The starting design was a 94-residue helical minibinder that laid its second and third helices against the target, a CheY chemotaxis protein or CheY-like receiver domain from Devosia crocina. All structures and binding effects described here are computed, and experiments would be needed to confirm them.

Target sequence: MSGLGGRRVLIVEDEYMLAMDLVEHVSRLGAEVFGPVASLNEAEQLVRSGIDCAVLDINVRGEMSFGLADNLARHGVPFVFATGYECAMIPERFSGVKCCTKPCLPQDVAAMLASLFH

Starting binder sequence: MSEKQKKLLKEILESYEKFKKGEISREELLFALYLFLYALKGEVGLSREDQKKIYKPYREATRAIREGKPKEEILKAFEEFIKVVKEVLERLSQ

Backbone model:
């Protein structure tokens, strides 16, 4: 039984190996994965195509994802951050957003995502 | 290979030996493999192509372990993963 069955999950992560490992775990929970993308511009396009939730790295190839996070919030799309050691640097406007400091176990990230819907 | 890279390889090989002996669980080995992959990424600036090369056998090994495949099949997949990692690290050290 999946905790993410039928959910369309956007994954924004620029490290290929880590992104694919997260894709594997999220997919095993029944989600349809959008991405993974390593570009904030590609991520914005996928948001417009309709997603149910997202996992965002804060620093994507040197660019902060906070503008993308604002866009997700504006569209009512819940999300979580998964980042190196930058959870403390998250702007206060996202203080209610769950954040995992890497290394994040993929199953823990998946649990955080599932918790967005329960 | 650097001393840090050699240490990482030694540690994952030791974890696999413990798994074979029943001293650690399937879940503990999977966790060790994840941490190895994460630490390797942090130690070496891998190109996207090298990351793809490493991830393929990593996925095969972790899937075999997670699915409870026969020990011989798990060993073959694990050895392929380690072989590919060593090949990439040796090439990058030249």
């Amino acid at each position: 039984m999946s905790g993410l069955g039928g959910r369309r999950v956007l994954i924004v992560e620029d490290e290929y190996m880590l992104a694919m490992d997260l894709v594997e775990h999220v997919s095993r929970l029944g989600a349809e994965v959008f991405g993974p993308v390593a570009s904030l511009n590609e991520a914005e396009q996928l948001v417009r195509s309709g997603i149910d939730c997202a996992v965002l790295d804060i620093n994507v190839r040197g660019e902060m994802s906070f503008g993308l996070a604002d866009n997700l919030a504006r569209h009512g799309v819940p999300f979580v951050f998964a980042t190196g050691y930058e959870c403390a640097m998250i702007p206060e406007r996202f203080s209610g957003v769950k954040c995992c400091t890497k290394p994040c176990l993929p199953q823990d990230v998946a649990a955080m995502l599932a918790s967005l819907f329960h | 290979m650097s001393e840090k890279q050699k240490k990482l390889l030694k540690e994952i090989l030791e974890s696999y030996e413990k798994f074979k002996k029943g001293e650690i669980s399937r879940e503990e080995l999977l966790f060790a493999l994840y941490l190895f992959l994460y630490a390797l990424k942090g130690e070496v600036g891998l190109s996207r192509e090298d990351q793809k090369k490493i991830y393929k056998p990593y996925r095969e090994a972790t899937r075999a372990i997670r699915e409870g495949k026969p020990k011989e099949e798990i060993l073959k997949a694990f050895e392929e993963f380690i072989k590919v990692v060593k090949e990439v690290l040796e090439r990058l050290s030249q």

From the binder's second helix, Phe31, Tyr34 and Tyr38 covered the target stretch from Lys102 to Pro106, while Leu37 and Lys41 lay against the target's Met17. From the third helix, Gln51, Ile54 and Tyr55 also met Met17, and Arg48 and Lys52 rested on the target's Tyr16. Farther along, the binder's Arg59 and Arg63 formed salt bridges with the target's Glu24, and Arg66 lay against the target's Arg28. Each variant was made by mutating the current lead, initially this design, and was judged against it.

Predicted binding to the target was impaired with valine in place of Ile12 and lysine in place of Glu60. Neither original residue, in the first and third helices respectively, had steady contact with the target, yet the variant could not be docked with confidence. The contacts did not explain this. An indirect effect on the binder's core or surface charge was possible, and both mutations were dropped.

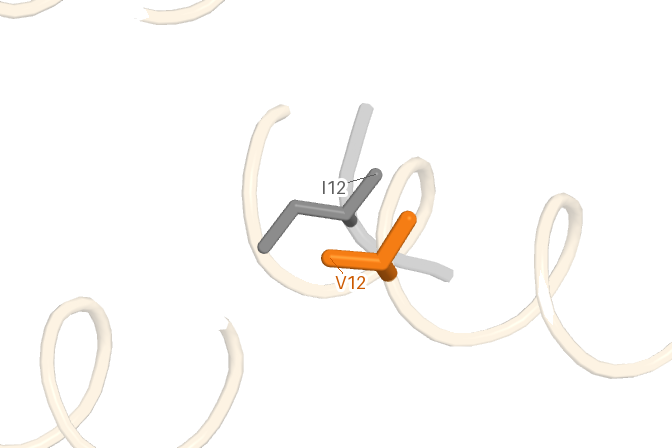
Valine in place of Ile12, with no target residue near enough to draw; in the close-ups the old side chain is gray, the new one orange and target residues blue. Dashes in these pictures mark polar contacts in a single prediction; the text counts only contacts that most of the models share.

In the variant with threonine in place of Phe31, the modelled interaction was greatly strengthened. Both side chains touched the target's Leu105, and elsewhere the binder's Lys41 gained contact with the target's Leu18. So small a change in contacts hardly accounted for the gain, though a compact residue may have let the second helix settle more closely than the bulky ring allowed. This variant became the current lead.

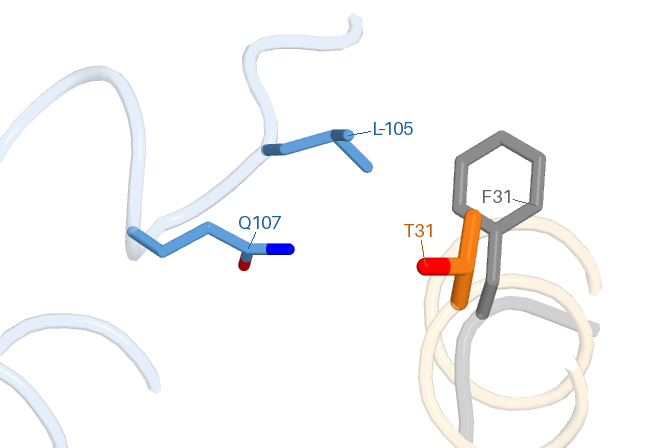
Threonine in place of Phe31, with the target's Leu105 and Gln107.

Against the current lead, valine in place of Leu37 likely lost on predicted binding by a wide margin. This second-helix position touched the target's Met17 before and after. Valine is a carbon shorter and less favorable in a helix, so it may have enclosed the methionine less snugly. Leucine was kept.

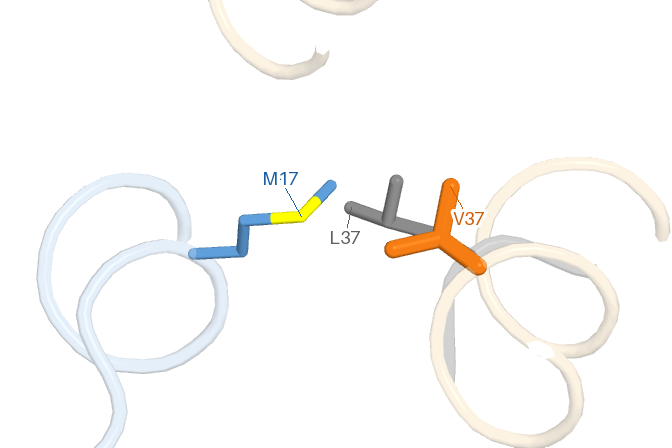
Valine in place of Leu37, with the target's Met17.

With valine in place of Ile54, binding was predicted to be impaired. The shorter side chain still reached the target's Met17 from the third helix, but the binder's Arg48 lost contact with the target's Tyr16, and Gln51 lost a hydrogen bond to the target's Glu15. Removing a single methyl group seemed to loosen the surrounding fit, and isoleucine stayed.

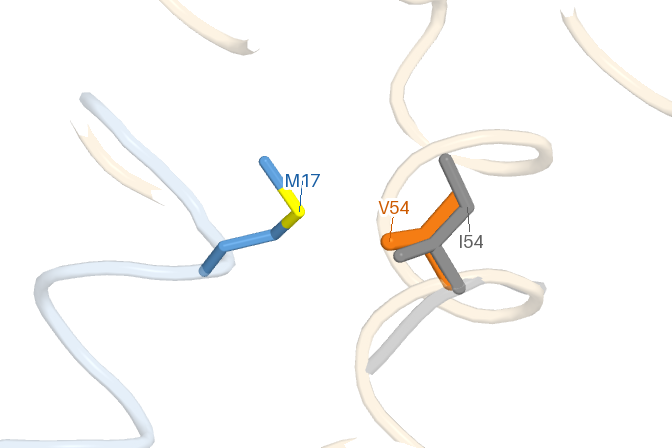
Valine in place of Ile54, with the target's Met17.

In the variant with valine in place of Leu46 and isoleucine in place of Tyr55, the computed interaction was greatly weakened. Leu46, in the loop between the contacting helices, had only grazed the target's Met17, and valine made no steady contact. Tyr55 had spanned the target's Tyr16, Met17, Met20 and Asp21 and hydrogen-bonded to the Met20 backbone, whereas isoleucine reached only Met17. The binder's Gln51 also lost hydrogen bonds to the target's Glu15 and the Tyr16 backbone. Loss of the broad ring was the more plausible cause, although this pair alone could not establish it. Neither mutation was kept.

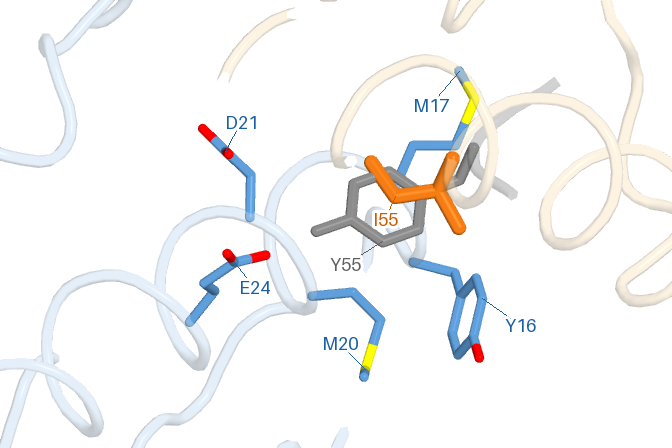
Isoleucine in place of Tyr55, with the target's Tyr16, Met17, Met20, Asp21 and Glu24.

Isoleucine in place of Tyr34 likely fell far behind the current lead in predicted binding. The tyrosine had touched the target's Leu18, Asp21, Cys104, Leu105 and Pro106 and hydrogen-bonded to the Cys104 backbone, bridging two parts of the site. With isoleucine, no reliable binding arrangement emerged. A short, branched hydrocarbon presumably could replace neither the ring's reach nor its hydroxyl, so tyrosine remained.

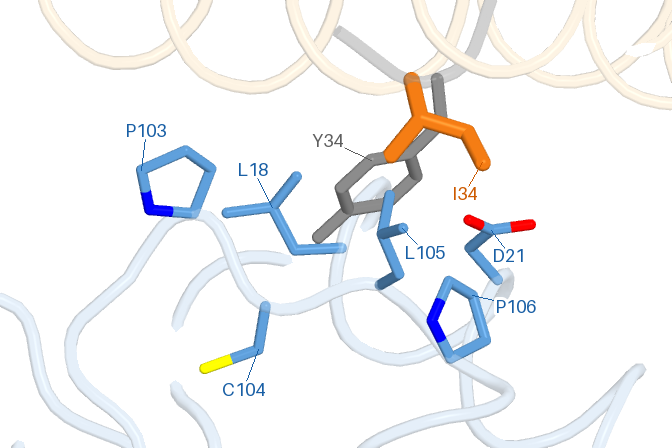
Isoleucine in place of Tyr34, with the target's Leu18, Asp21 and Pro103 through Pro106.

Modelled binding was severely impaired with lysine in place of both Tyr55 and Arg66. The first mutation replaced the ring lying across the target's Tyr16, Met17, Met20 and Asp21 with a flexible, charged chain. The second kept a positive charge at the position facing the target's Arg28. The variant had no dependable placement, so its new contacts could not be read. A second large loss involving Tyr55 suggested that the ring mattered, though again it had not been changed alone. The pair was discarded.

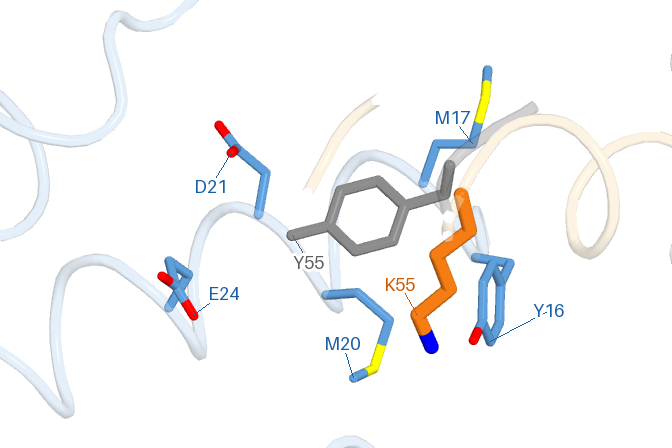
Lysine in place of Tyr55, overlaid on the earlier design's pose, with the target's Tyr16, Met17, Met20, Asp21 and Glu24.

In the variant with glutamate in place of Lys41 and methionine in place of Arg63, the predicted interaction was preserved. Lys41 had lain against the target's Glu15 and Leu18. Glutamate brought a like charge near Glu15, but touched Met17 and hydrogen-bonded to the target backbone at Tyr16, Met17 and Leu18. Meanwhile the binder's Gln51 lost its hydrogen bonds to the same region. Methionine gave up the salt bridge to the target's Glu24 and only brushed Arg28. Gains and losses may have cancelled, and the current lead was unchanged.

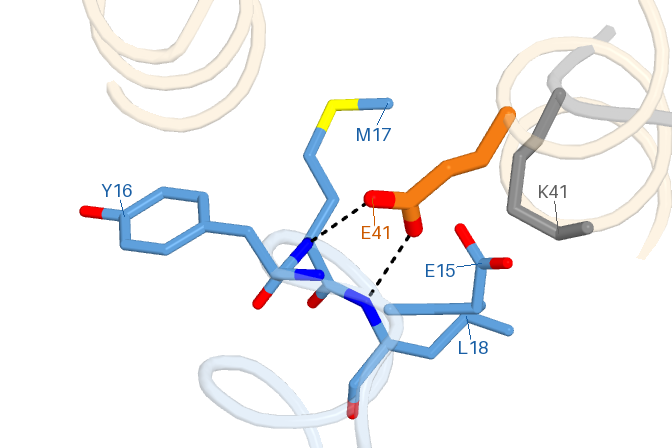
Glutamate in place of Lys41, with the target's Glu15, Tyr16, Met17 and Leu18.

Against the current lead, glutamine in place of Tyr38 was predicted to lose heavily on binding. The tyrosine had rested on the target's Leu18, Lys102 and Pro103, and without it the binder's position became uncertain. An aromatic face suits proline, leucine and the hydrocarbon stem of lysine, and a smaller polar amide probably covered them poorly. Tyr38 was retained.

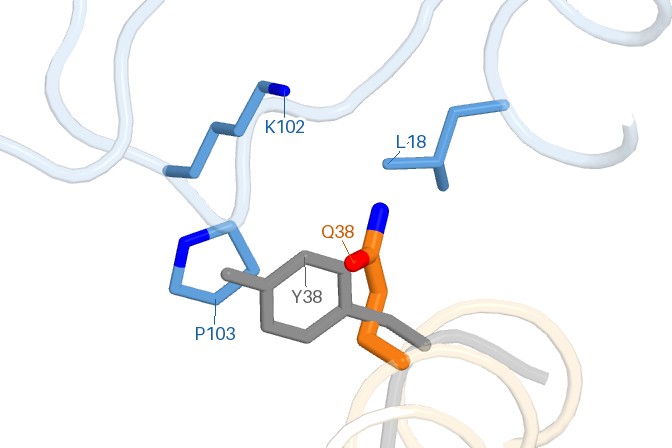
Glutamine in place of Tyr38, with the target's Leu18, Lys102 and Pro103.

Computed binding was badly impaired with methionine in place of Ile54 and alanine in place of Tyr58. Ile54 had pressed against the target's Met17, while Tyr58, a helical turn away, had just skimmed the target's Asp21. No trustworthy complex was obtained. Methionine may have been the wrong shape beside Met17, or removing the tyrosine may have left a gap, but the two effects could not be separated. Both mutations were dropped.

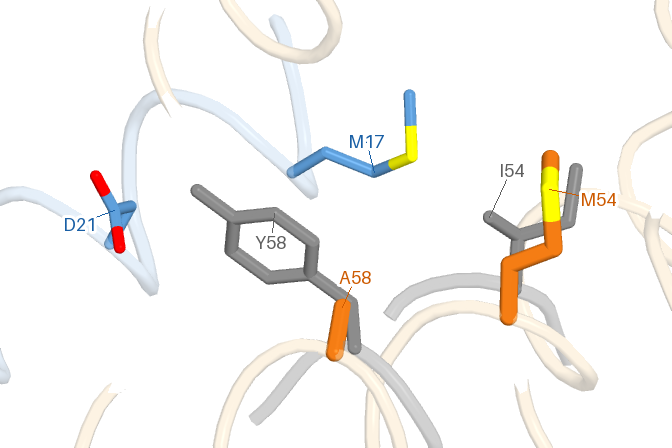
Methionine in place of Ile54 and alanine in place of Tyr58, overlaid on the earlier design's pose, with the target's Met17 and Asp21.

In the variant with leucine in place of both Arg48 and Arg66, the predicted interaction was strengthened. Leu48 rested on the target's Tyr16, as arginine had. Leu66 removed the like-charge pairing with the target's Arg28, touched both His25 and Arg28, and hydrogen-bonded to Arg28 through its own backbone. The binder's Tyr55 and Tyr58 gained hydrogen bonds to the target's Asp21, Tyr34 traded contact with Asp21 for the target's Pro103, and Gln51 lost two of its polar links. Relief of repulsion at position 66 was an appealing explanation, though not isolated here. Both leucines were carried into the new lead.

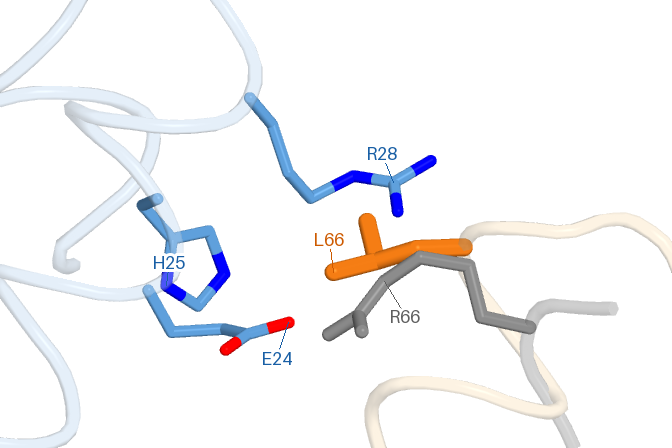
Leucine in place of Arg66, with the target's Glu24, His25 and Arg28.

Glutamine in place of Lys41 likely beat the current lead on predicted binding. Both residues touched the target's Glu15, Met17 and Leu18. Elsewhere, the binder's Tyr34 slipped off the target's Pro103 and Tyr55 lost its hydrogen bond to the Asp21 backbone, so the contacts offered no clear reason for the gain. A neutral amide may have been easier to bury beside methionine and leucine than a charged group. Gln41 was carried forward.

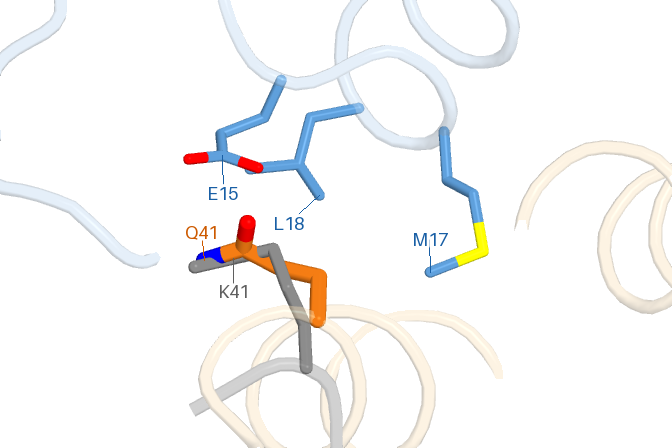
Glutamine in place of Lys41, with the target's Glu15, Met17 and Leu18.

With phenylalanine in place of Tyr55, expected binding was preserved. The ring still covered the target's Tyr16, Met17, Met20 and Asp21, though the hydrogen bond to the Met20 backbone disappeared. The binder's Tyr34 regained the target's Pro103, and Arg59 took over from Arg63 in packing against the target's Glu24. Read alongside the isoleucine and lysine variants, this suggested that the ring mattered more than its hydroxyl. The current lead kept tyrosine.

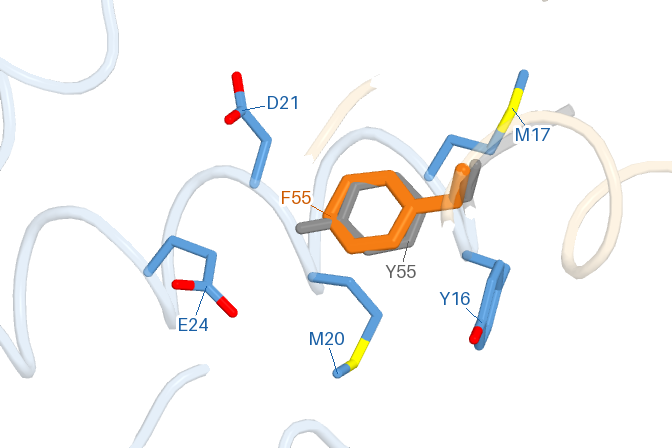
Phenylalanine in place of Tyr55, with the target's Tyr16, Met17, Met20, Asp21 and Glu24.

In the variant with methionine in place of Gln5, the modelled interaction was essentially unchanged. This first-helix position had no lasting contact with the target in either form, so the added hydrophobic surface apparently contributed nothing to the interface. The mutation was not adopted.

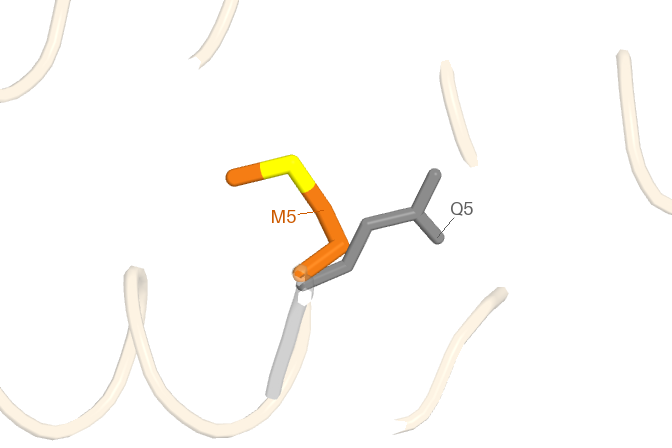
Methionine in place of Gln5, with no target residue near enough to draw.

Against the current lead, threonine in place of Ile54 likely lost a great deal of predicted binding. Isoleucine had sat against the target's Met17, and the variant could not be placed reliably. Threonine resembles valine in size but carries a hydroxyl, so it probably compounded a loose fit with polarity beside a nonpolar side chain. Ile54 stayed.

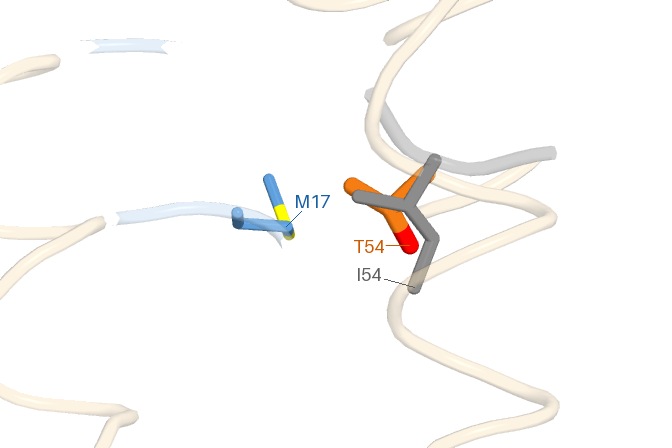
Threonine in place of Ile54, with the target's Met17.

Predicted binding was preserved with valine in place of Leu46, this time on its own. The loop residue's glancing contact with the target's Met17 vanished, as did the contact between the binder's Gln41 and the target's Glu15. Although the lead had changed in the meantime, this tolerance pointed to isoleucine at position 55 as the main cause of the earlier paired loss. Leucine was left in place.

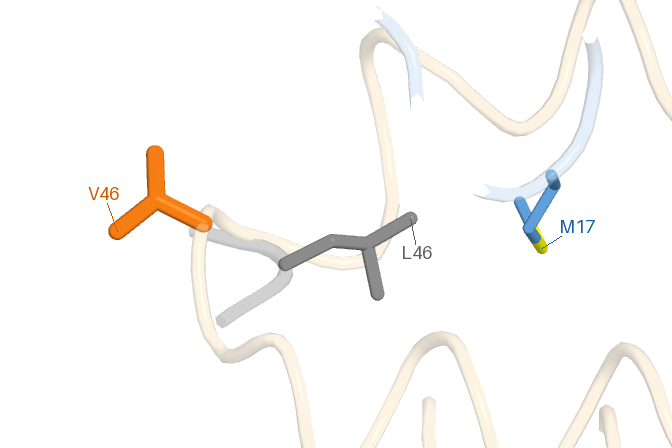
Valine in place of Leu46, with the target's Met17.

In the variant with lysine in place of Arg63, the computed interaction held at about the same level. Arginine had formed a salt bridge with the target's Glu24, which lysine scarcely reached. The binder's Arg59 formed one instead, while Gln41 gained a hydrogen bond to the target's Met17 backbone and Tyr34 touched Pro103. The neighboring arginine seemed able to stand in, and the current lead kept Arg63.

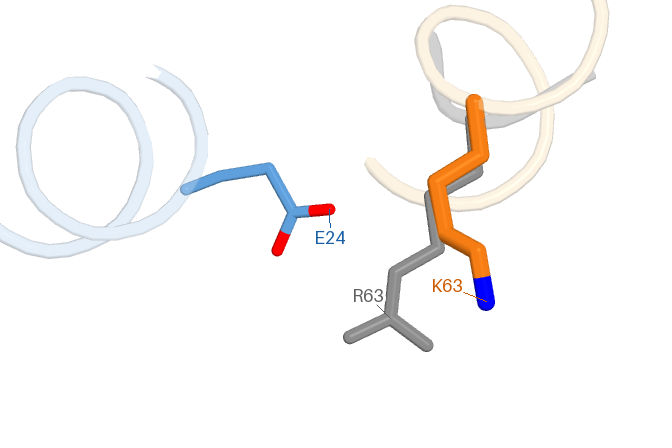
Lysine in place of Arg63, with the target's Glu24.

Phenylalanine in place of Leu35 likely tied with the current lead on predicted binding. Leucine had touched the target's Pro103 from the second helix, and the larger ring reached Leu105 as well. The extra contact brought no evident benefit, suggesting that either nonpolar residue was adequate. Leu35 remained.

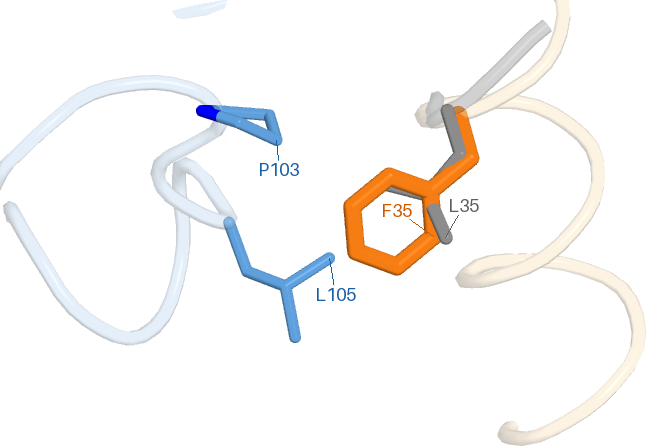
Phenylalanine in place of Leu35, with the target's Pro103 and Leu105.

Modelled binding was maintained with glutamate in place of Lys7 and arginine in place of Leu48. Position 7 made no steady target contact either way. The restored arginine lay on the target's Tyr16 as leucine had, while the binder's Gln41 lost contact with the target's Leu18. Unless the glutamate masked an effect, this implied that the earlier gain from the two leucines came mainly from Leu66. Neither mutation was kept.

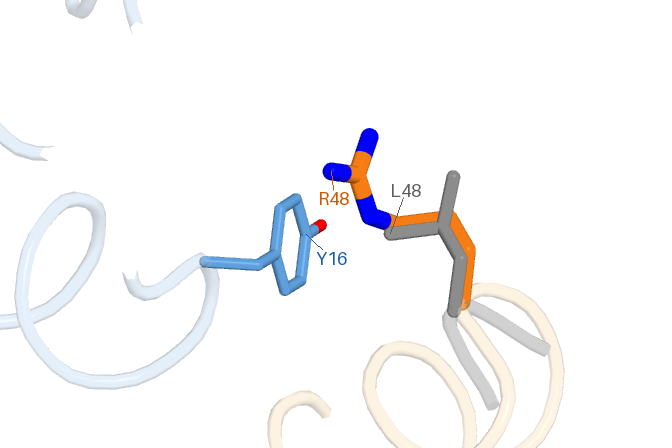
Arginine in place of Leu48, with the target's Tyr16.

The best design overall carried threonine in place of Phe31, glutamine in place of Lys41, and leucine in place of Arg48 and Arg66. It was predicted to bind far better than the starting design, with a confidently modelled interface.

Final binder sequence: MSEKQKKLLKEILESYEKFKKGEISREELLTALYLFLYALQGEVGLSLEDQKKIYKPYREATRAILEGKPKEEILKAFEEFIKVVKEVLERLSQ

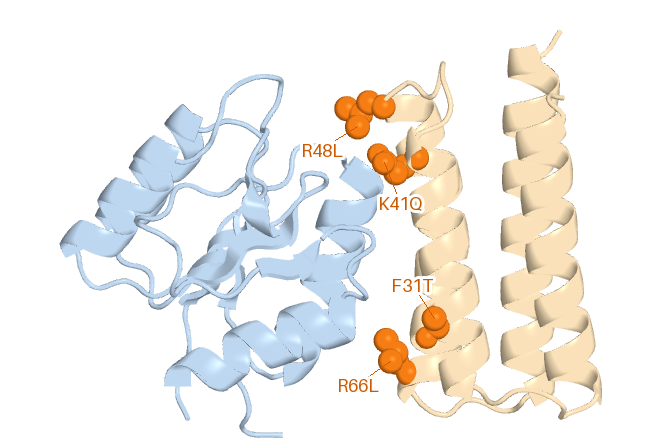
The whole final complex, with the target in pale blue, the binder in pale orange and the side chains that differ from the start as orange spheres.

The predictions favored a binder that enclosed the target's Met17 with Leu37 and Ile54 and covered the surrounding surface with aromatic rings. These were Tyr34 on the target's Leu18 and Cys104 through Pro106, Tyr38 on Leu18, Lys102 and Pro103, and tyrosine or phenylalanine at position 55 across Tyr16, Met17, Met20 and Asp21. Around that core they favored compact threonine at position 31 beside the target's Leu105, neutral glutamine at 41 near Glu15 and Leu18, and probably leucine at 66 against His25 and Arg28. Binder positions 35, 46, 48 and 63 tolerated the alternatives tried. The changes to avoid were shorter side chains at 37 or 54, a polar one at 54, loss of the ring at 34, 38 or 55, a bulky ring at 31 and, less certainly, a positive charge facing the target's Arg28.